# Tuning a minibinder against a lipid A biosynthesis acyltransferase

The starting design is a helical minibinder of 68 residues, set against an arginine-rich surface of a lipid A biosynthesis acyltransferase from a Planctomycetota bacterium. Every structure and every effect on binding described here comes from computation, not experiment.

Target sequence: MTPLPPLGAATSLLLRGTRVIPTWFAWWCGGLIGHAFSLLPLRDSLRCREHLRIAYPDADARWIERTARKTFRHAGRMALWSFATLGRDPRSLRRGIPVEGADNLREVVRACRRGEGTVGFTGHFGNWELLSRVGATVIPSTVIGRRLRSAFADAFMREVRASGGSRVLYQDDDVRASVRELRSGRMLGVLADQDVPRLAGIFVPWFGQPAFTPSAPAALALMSGGAVQPIFLFERAGRWVLHLGPRRIFTRGKDRAADISEITAWAMAYEEALVRRSPHQWVWWHRRYKTRPEDRPAAARA

Starting binder: MDILEELDKMDLPEQIKKLKRLRREYLKAKKEKGNEDNPEYVKKRDEFWDYAWSLYVYLGGKYPFYDD

Modelled complex:
Amino acid sequence: MTPLPPLGAATSLLLRGTRVIPTWFAWWCGGLIGHAFSLLPLRDSLRCREHLRIAYPDADARWIERTARKTFRHAGRMALWSFATLGRDPRSLRRGIPVEGADNLREVVRACRRGEGTVGFTGHFGNWELLSRVGATVIPSTVIGRRLRSAFADAFMREVRASGGSRVLYQDDDVRASVRELRSGRMLGVLADQDVPRLAGIFVPWFGQPAFTPSAPAALALMSGGAVQPIFLFERAGRWVLHLGPRRIFTRGKDRAADISEITAWAMAYEEALVRRSPHQWVWWHRRYKTRPEDRPAAARA
Amino acid sequence: MDILEELDKMDLPEQIKKLKRLRREYLKAKKEKGNEDNPEYVKKRDEFWDYAWSLYVYLGGKYPFYDD
Repeated sequence: MTPLPPLGAATSLLLRGTRVIPTWFAWWCGGLIGHAFSLLPLRDSLRCREHLRIAYPDADARWIERTARKTFRHAGRMALWSFATLGRDPRSLRRGIPVEGADNLREVVRACRRGEGTVGFTGHFGNWELLSRVGATVIPSTVIGRRLRSAFADAFMREVRASGGSRVLYQDDDVRASVRELRSGRMLGVLADQDVPRLAGIFVPWFGQPAFTPSAPAALALMSGGAVQPIFLFERAGRWVLHLGPRRIFTRGKDRAADISEITAWAMAYEEALVRRSPHQWVWWHRRYKTRPEDRPAAARA
Repeated sequence: MDILEELDKMDLPEQIKKLKRLRREYLKAKKEKGNEDNPEYVKKRDEFWDYAWSLYVYLGGKYPFYDD
């Protein structure tokens, strides 16, 4: 019986094997698979259309349908392109990615050198998996991830995230670890645009409707100097673009709930503006409005 | 990241001079034995492109180096 390679070795072999997939082929196949999915009456495809109608109540049915199809084509392209590039050096991938907001990037890198941490607000817009890999090559960063049930899948995803030089914390780790990372000058990257009912949260506007949003990212910023910066990686004209929004310092006031609300609303409004420029690049099939204000009266009153 | 700190210590002529030197070294290594299995080629390629990308960012993202 031939012994299997160690878990780390098997992970490395899989990553190297993906390099034979041409990126243009992955992109083309991803688009086809996504398009086919968008035509099926599946829960996610129907929910995408429902959420687009909520977000764009004045849009006609033709626009809603076209945008839903583009949404799943993008999702397929992002997934397969990202899979085909898992074994590639993130520094090599970075070379083909222009930067929007280069002055903002220089500012955060210099802040990191001064020991000034930053909460990097991002979301499920564009290609957030590639963002974590590429962003880490230029900004000393830590990402918060979820443990996967499969030990192999979890080890694989850790290797992928670490390949750009990022540190990884888990959602169930002590919050003090996240604060220490920020106080060491690193960017703490967070995906802040999901309704997670089990977490503490507040309601902020999202396309004109109240959306329950985790409060921990804003709270972490306030615990560690108040620096917040939007960061995204998305597609424009057939290319990935790394986008850095302005780095903003929020100071503690008298009312912590008001401070959290201000930061969170600002960050979500920034993402909403990006989504409005390219709607098909956001995850319209996610249950963004799952938690209702009547379910959380304390959070709704804040 | 370290490259942006290095760039702060140089004026523009010095920055360009280093870019040209790294480009020459990269193209020489590429012409001699340019494949991804050759560690000397990979070293020169990565050194040049990492510097070029950092200089692109340093100069405000206005001078594309991706066409080469």

The binder's third helix supplies most of the interface. Its W53 lies against target R94, V99, L105 and V138, with binder Y56 and V57 covering neighbouring ground. Earlier in that helix, R45, D46, W49 and D50 face a charged patch that includes target D89, R94 and R95. From the first helix, binder L4 touches target V109, while binder E5 and D8 form salt bridges with target R113 and R110, respectively. Binder Y66, in the tail, rests on target R95, G96 and P98.

Each variant is compared with the baseline, the best design so far, beginning with this one.

## L to S at position 4 and Y to I at position 58

Binder L4 sits against target V109, while Y58, on the binder's third helix, only grazes target R106 and R110. Together the mutations give a predicted loss, and the baseline stays.

The variant cannot be placed reliably on the target. Small, polar serine may give up a useful hydrophobic contact, but the effects of the two mutations cannot be separated here.

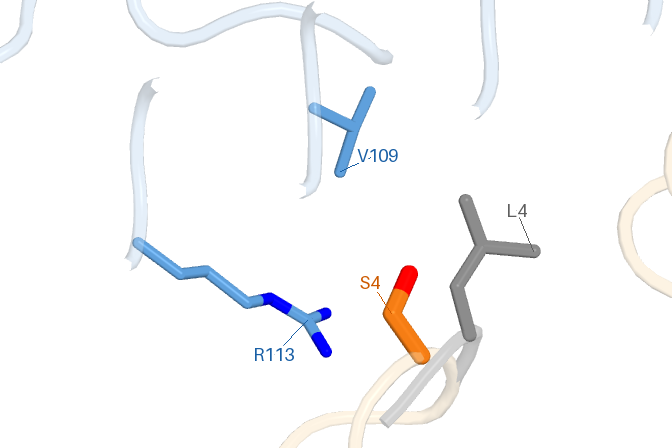
L to S at position 4, overlaid on the baseline pose near target V109 and R113, with the old side chain gray, the new one orange and target residues blue. Each close-up shows one of several predicted models, with close polar atoms joined by dashes; the text follows the consensus of the predictions, so the two can differ.

## E to D at position 5

Binder E5 lies along target R113 and forms a salt bridge with it. Shortening it to aspartate leaves predicted binding about the same, so the mutation is not adopted.

D5 keeps the salt bridge but loses the packing, which suggests that the extra length of glutamate adds little in this design.

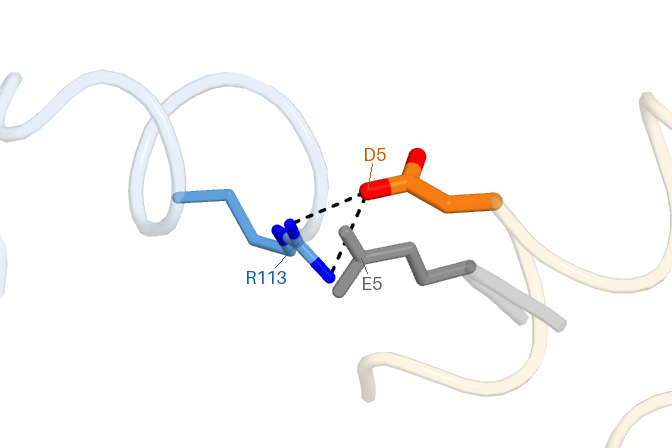
E to D at position 5, beside target R113.

## W to Y at position 53 and Y to F at position 56

Besides its packing, binder W53 makes a hydrogen bond to the backbone of target R94. Binder Y56 covers target P98 and V99 and hydrogen-bonds to the V99 backbone. With both replaced, the modelled interaction gets weaker, and the pair is dropped.

No dependable pose emerges. Phenylalanine lacks tyrosine's hydroxyl, and tyrosine at 53 would bring a hydroxyl toward largely nonpolar residues, so either change could contribute.

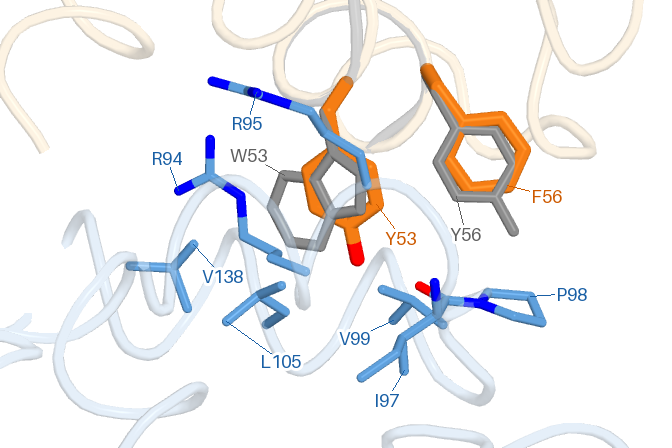
W to Y at position 53 and Y to F at position 56, overlaid on the baseline pose near target R94, P98, V99, L105 and V138.

## M to R at position 1 and Y to W at position 56

The binder's terminal M1 touches target P140 and shares a backbone hydrogen bond with target R113, while binder Y56 meets target P98 and V99. This variant is a poorer predicted binder and is set aside.

Its placement is uncertain. The new arginine might be repelled by target R113, or the bulkier tryptophan might not fit where tyrosine does.

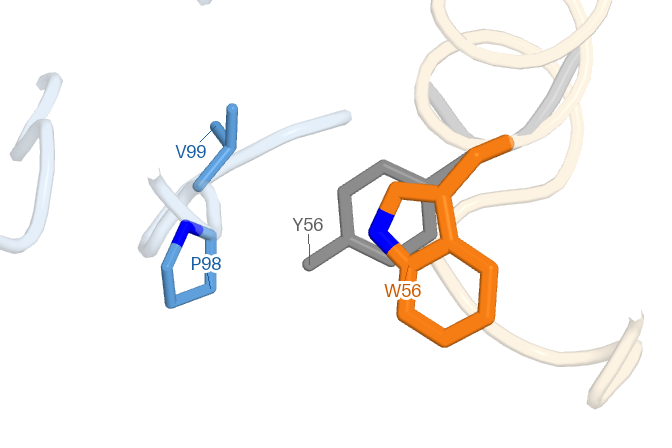
Y to W at position 56, superimposed on the baseline pose beside target P98 and V99.

## W to Y at position 53 and Y to E at position 56

Binder W53 and Y56 both contact target V99, and each hydrogen-bonds to the target's backbone. These replacements are predicted to weaken binding, so the starting design remains the baseline.

Again there is no trustworthy pose to inspect. Glutamate plausibly covers target P98 and V99 less well than a ring does, although the accompanying tyrosine at 53 could also be responsible.

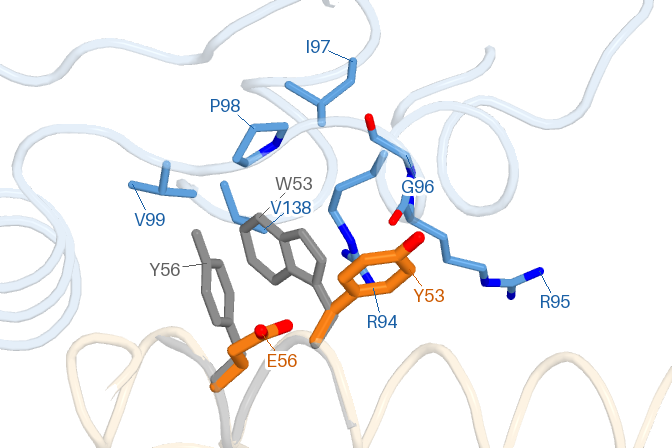
W to Y at position 53 and Y to E at position 56, overlaid on the baseline pose near target R94, P98, V99 and V138.

## W to D at position 49

Binder W49, on the third helix, leans against target R95. Exchanging this large aromatic for a small acid brings a predicted gain, and the variant becomes the baseline.

D49 forms a salt bridge with target R95, touches R91 and shares a backbone hydrogen bond with R94. Nearby, binder R45 now meets target D89, and binder D50 meets target R91. A negative charge probably suits this cluster of arginines well enough to outweigh the nearness of target D89, which is also negative.

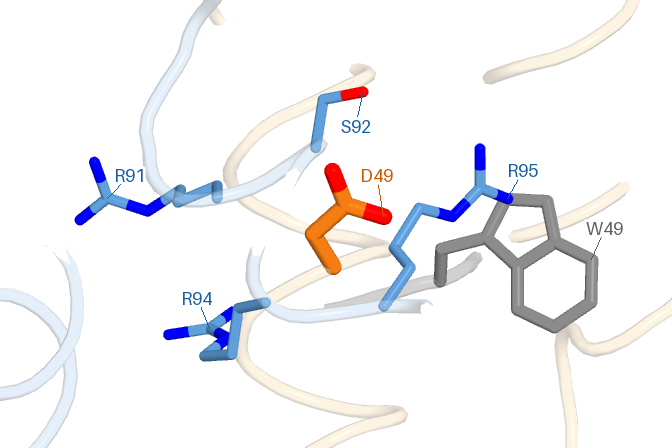
W to D at position 49, among target R91, S92, R94 and R95.

## R to K at position 45

In the new baseline, binder R45 rests against target D89 and forms a salt bridge with it. Lysine is predicted to strengthen binding and is carried forward.

K45 keeps the salt bridge and adds a hydrogen bond to target S92, though it lies near the positive target R95. Since the charge is unchanged, the benefit may come from how lysine's compact amino group fits between its partners.

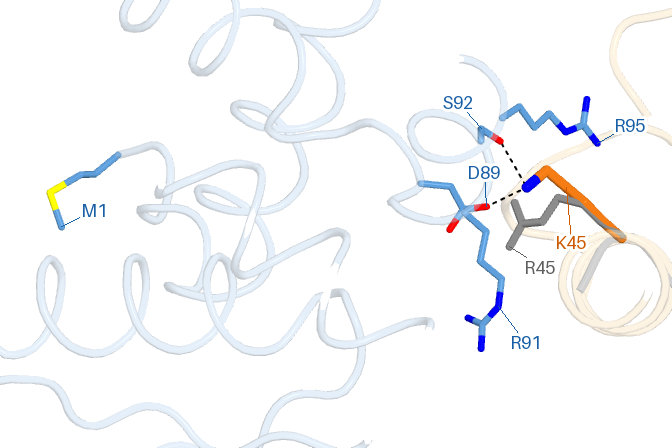
R to K at position 45, with target D89, R91, S92 and R95.

## E to K at position 47

Binder E47 is on the third helix but has no lasting contact with the target. Reversing its charge makes essentially no difference to the modelled interaction, and the baseline keeps glutamate.

K47 also finds no steady partner, which probably explains the tolerance. A salt bridge appears between binder D68 and target R95, without evident benefit.

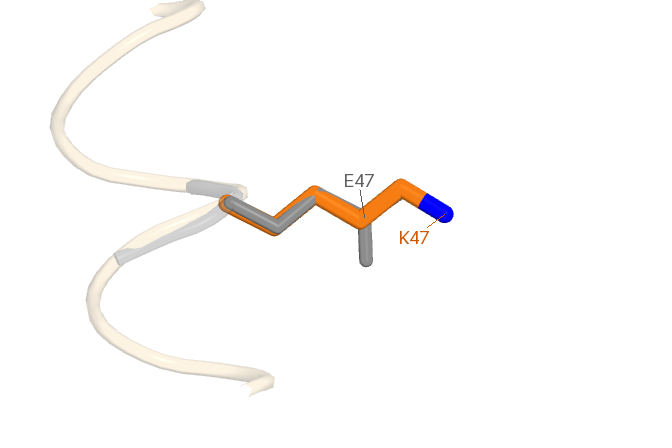
E to K at position 47, with no target residue close enough to be drawn.

## W to F at position 53

Binder W53 now contacts target R94, V99 and V138, without the backbone hydrogen bond or the L105 contact it has in the starting design. The phenylalanine variant is a better predicted binder and takes over as the baseline.

F53 keeps those neighbours and regains target L105. A smaller, wholly nonpolar ring seems to settle better into this patch. The earlier tyrosine variants carry second mutations on a different baseline, so they do not establish that a hydroxyl is harmful here.

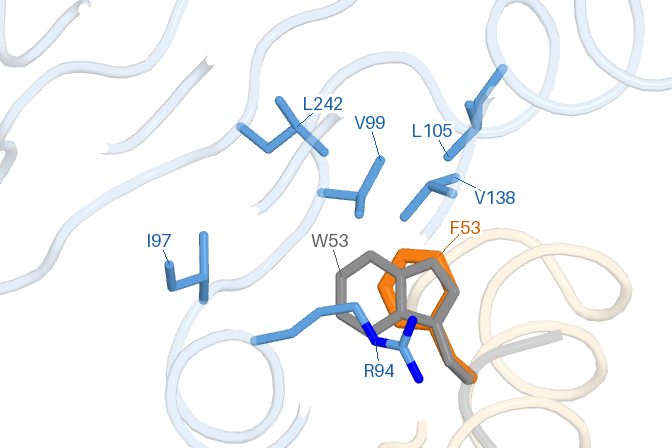
W to F at position 53, surrounded by target R94, I97, V99, L105, V138 and L242.

## D to G at position 2 and D to N at position 46

Binder D2, in the opening loop, only brushes target R113. Binder D46 packs and forms a salt bridge with target R91, but sits near the like charge of target D89. The modelled interaction gets stronger, and both mutations join the baseline.

G2 remains marginal to the interface. N46 still lies against target R91, shedding both the salt bridge and the like-charge pairing. Meanwhile, target R110 gains packing from binder L4 and a salt bridge from binder E5. Relief of repulsion at 46 or a subtle shift of the first helix could explain the result, and neither mutation can be credited alone.

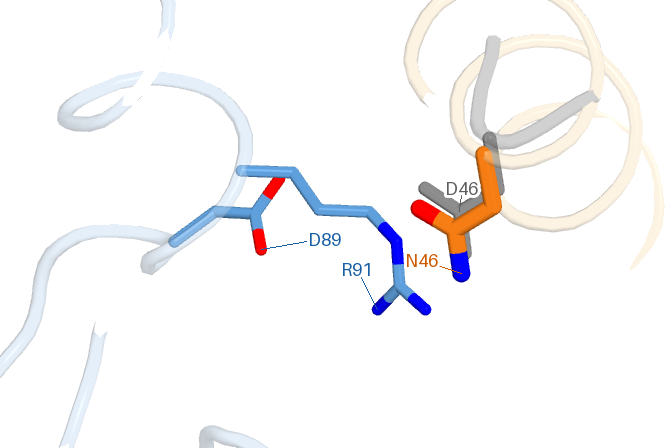
D to N at position 46, next to target D89 and R91.

## D to E at position 50

Binder D50 nestles against target R91 and forms salt bridges with both R91 and R94. Lengthening it by one methylene causes a large predicted loss, so aspartate stays.

The variant has no well-defined placement. Because the charge is the same, geometry is the likely cause: glutamate may carry its carboxylate past the spot where it can engage both arginines.

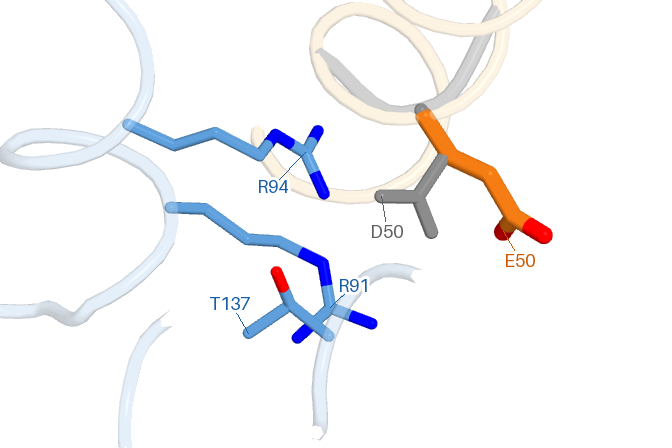
D to E at position 50, superimposed on the baseline pose with target R91, R94 and T137.

## Y to L at position 58

Binder Y58 makes only glancing contact with target R106 and R110. Leucine is predicted to weaken binding and is not kept.

L58 touches those arginines just as lightly, but binder L4 and E5 lose their hold on target R110. The tyrosine may therefore act indirectly, perhaps by helping to position the first helix.

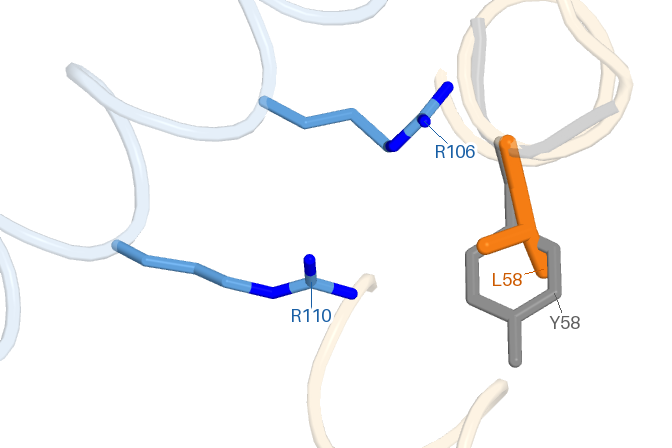
Y to L at position 58, near target R106 and R110.

## N to L at position 46

Binder N46 lies against target R91 in the charged patch. With leucine there, the modelled interaction gets much weaker, and the baseline is unchanged.

The new contacts cannot be read with confidence. Leucine is close to asparagine in size but has no hydrogen-bonding side chain, so it is probably a poor match for these polar surroundings.

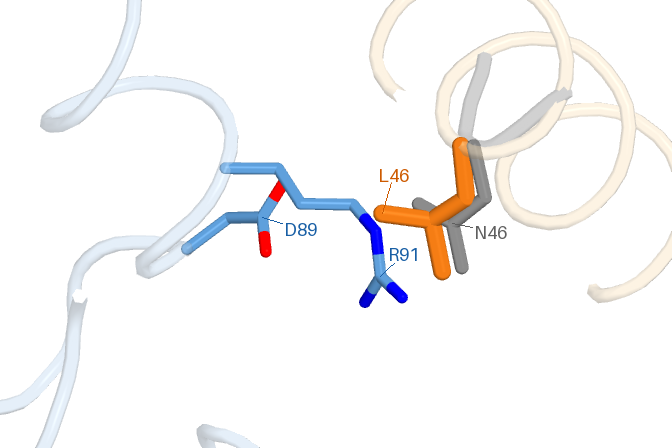
N to L at position 46, overlaid on the baseline pose beside target D89 and R91.

## Y to I at position 58

Binder Y58, at the fringe of target R106 and R110, now changes to isoleucine without an accompanying mutation. The variant is a far poorer predicted binder, and tyrosine is retained.

I58 still skims both arginines, but binder L4 and E5 again lose target R110. Binder E36, in a loop, also loses a salt bridge with target R19 and ends up near the negative target D89. Losing the ring may shift how the binder sits, and isoleucine's beta branching, which helices accommodate less readily, could make it more disruptive than leucine.

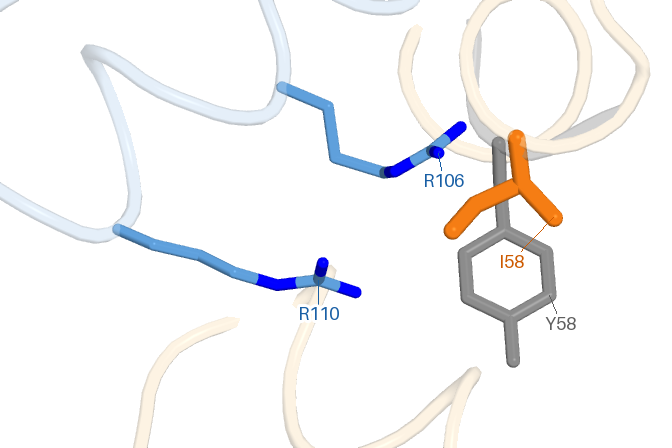
Y to I at position 58, near target R106 and R110.

## The final design and what the target wants

The best design is the baseline reached with D to G at position 2 and D to N at position 46. It also carries R to K at position 45, W to D at position 49 and W to F at position 53. It is a far better predicted binder than the start, with a confidently modelled interface.

Final binder: MGILEELDKMDLPEQIKKLKRLRREYLKAKKEKGNEDNPEYVKKKNEFDDYAFSLYVYLGGKYPFYDD

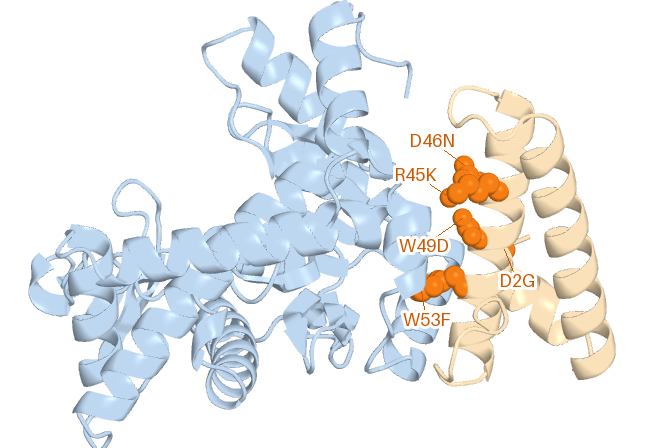
The whole final complex, with the target pale blue, the binder pale orange and the side chains that differ from the start as orange spheres.

The predictions favor a third helix with a polar stretch followed by a hydrophobic one. In the polar stretch, aspartates at binder positions 49 and 50 engage target R91, R94 and R95, and lysine at 45 meets target D89 and S92. Neutral, polar asparagine fits at 46, though its predicted gain is seen only alongside glycine at 2.

In the hydrophobic stretch, the models prefer phenylalanine to tryptophan at 53, against target V99, L105 and V138. Binder Y56 hydrogen-bonds to the target V99 backbone, and binder V57 covers target A102, L105 and R106, although neither is tested on its own. From the first helix, hydrophobic L4 and acidic E5 and D8 gather around target R110, with binder Y58 apparently giving indirect support.

The predictions argue against a longer acid at 50, leucine at 46, and leucine or isoleucine at 58, however peripheral that position looks. Replacing Y56 also calls for caution, since every paired change involving it gives a predicted loss.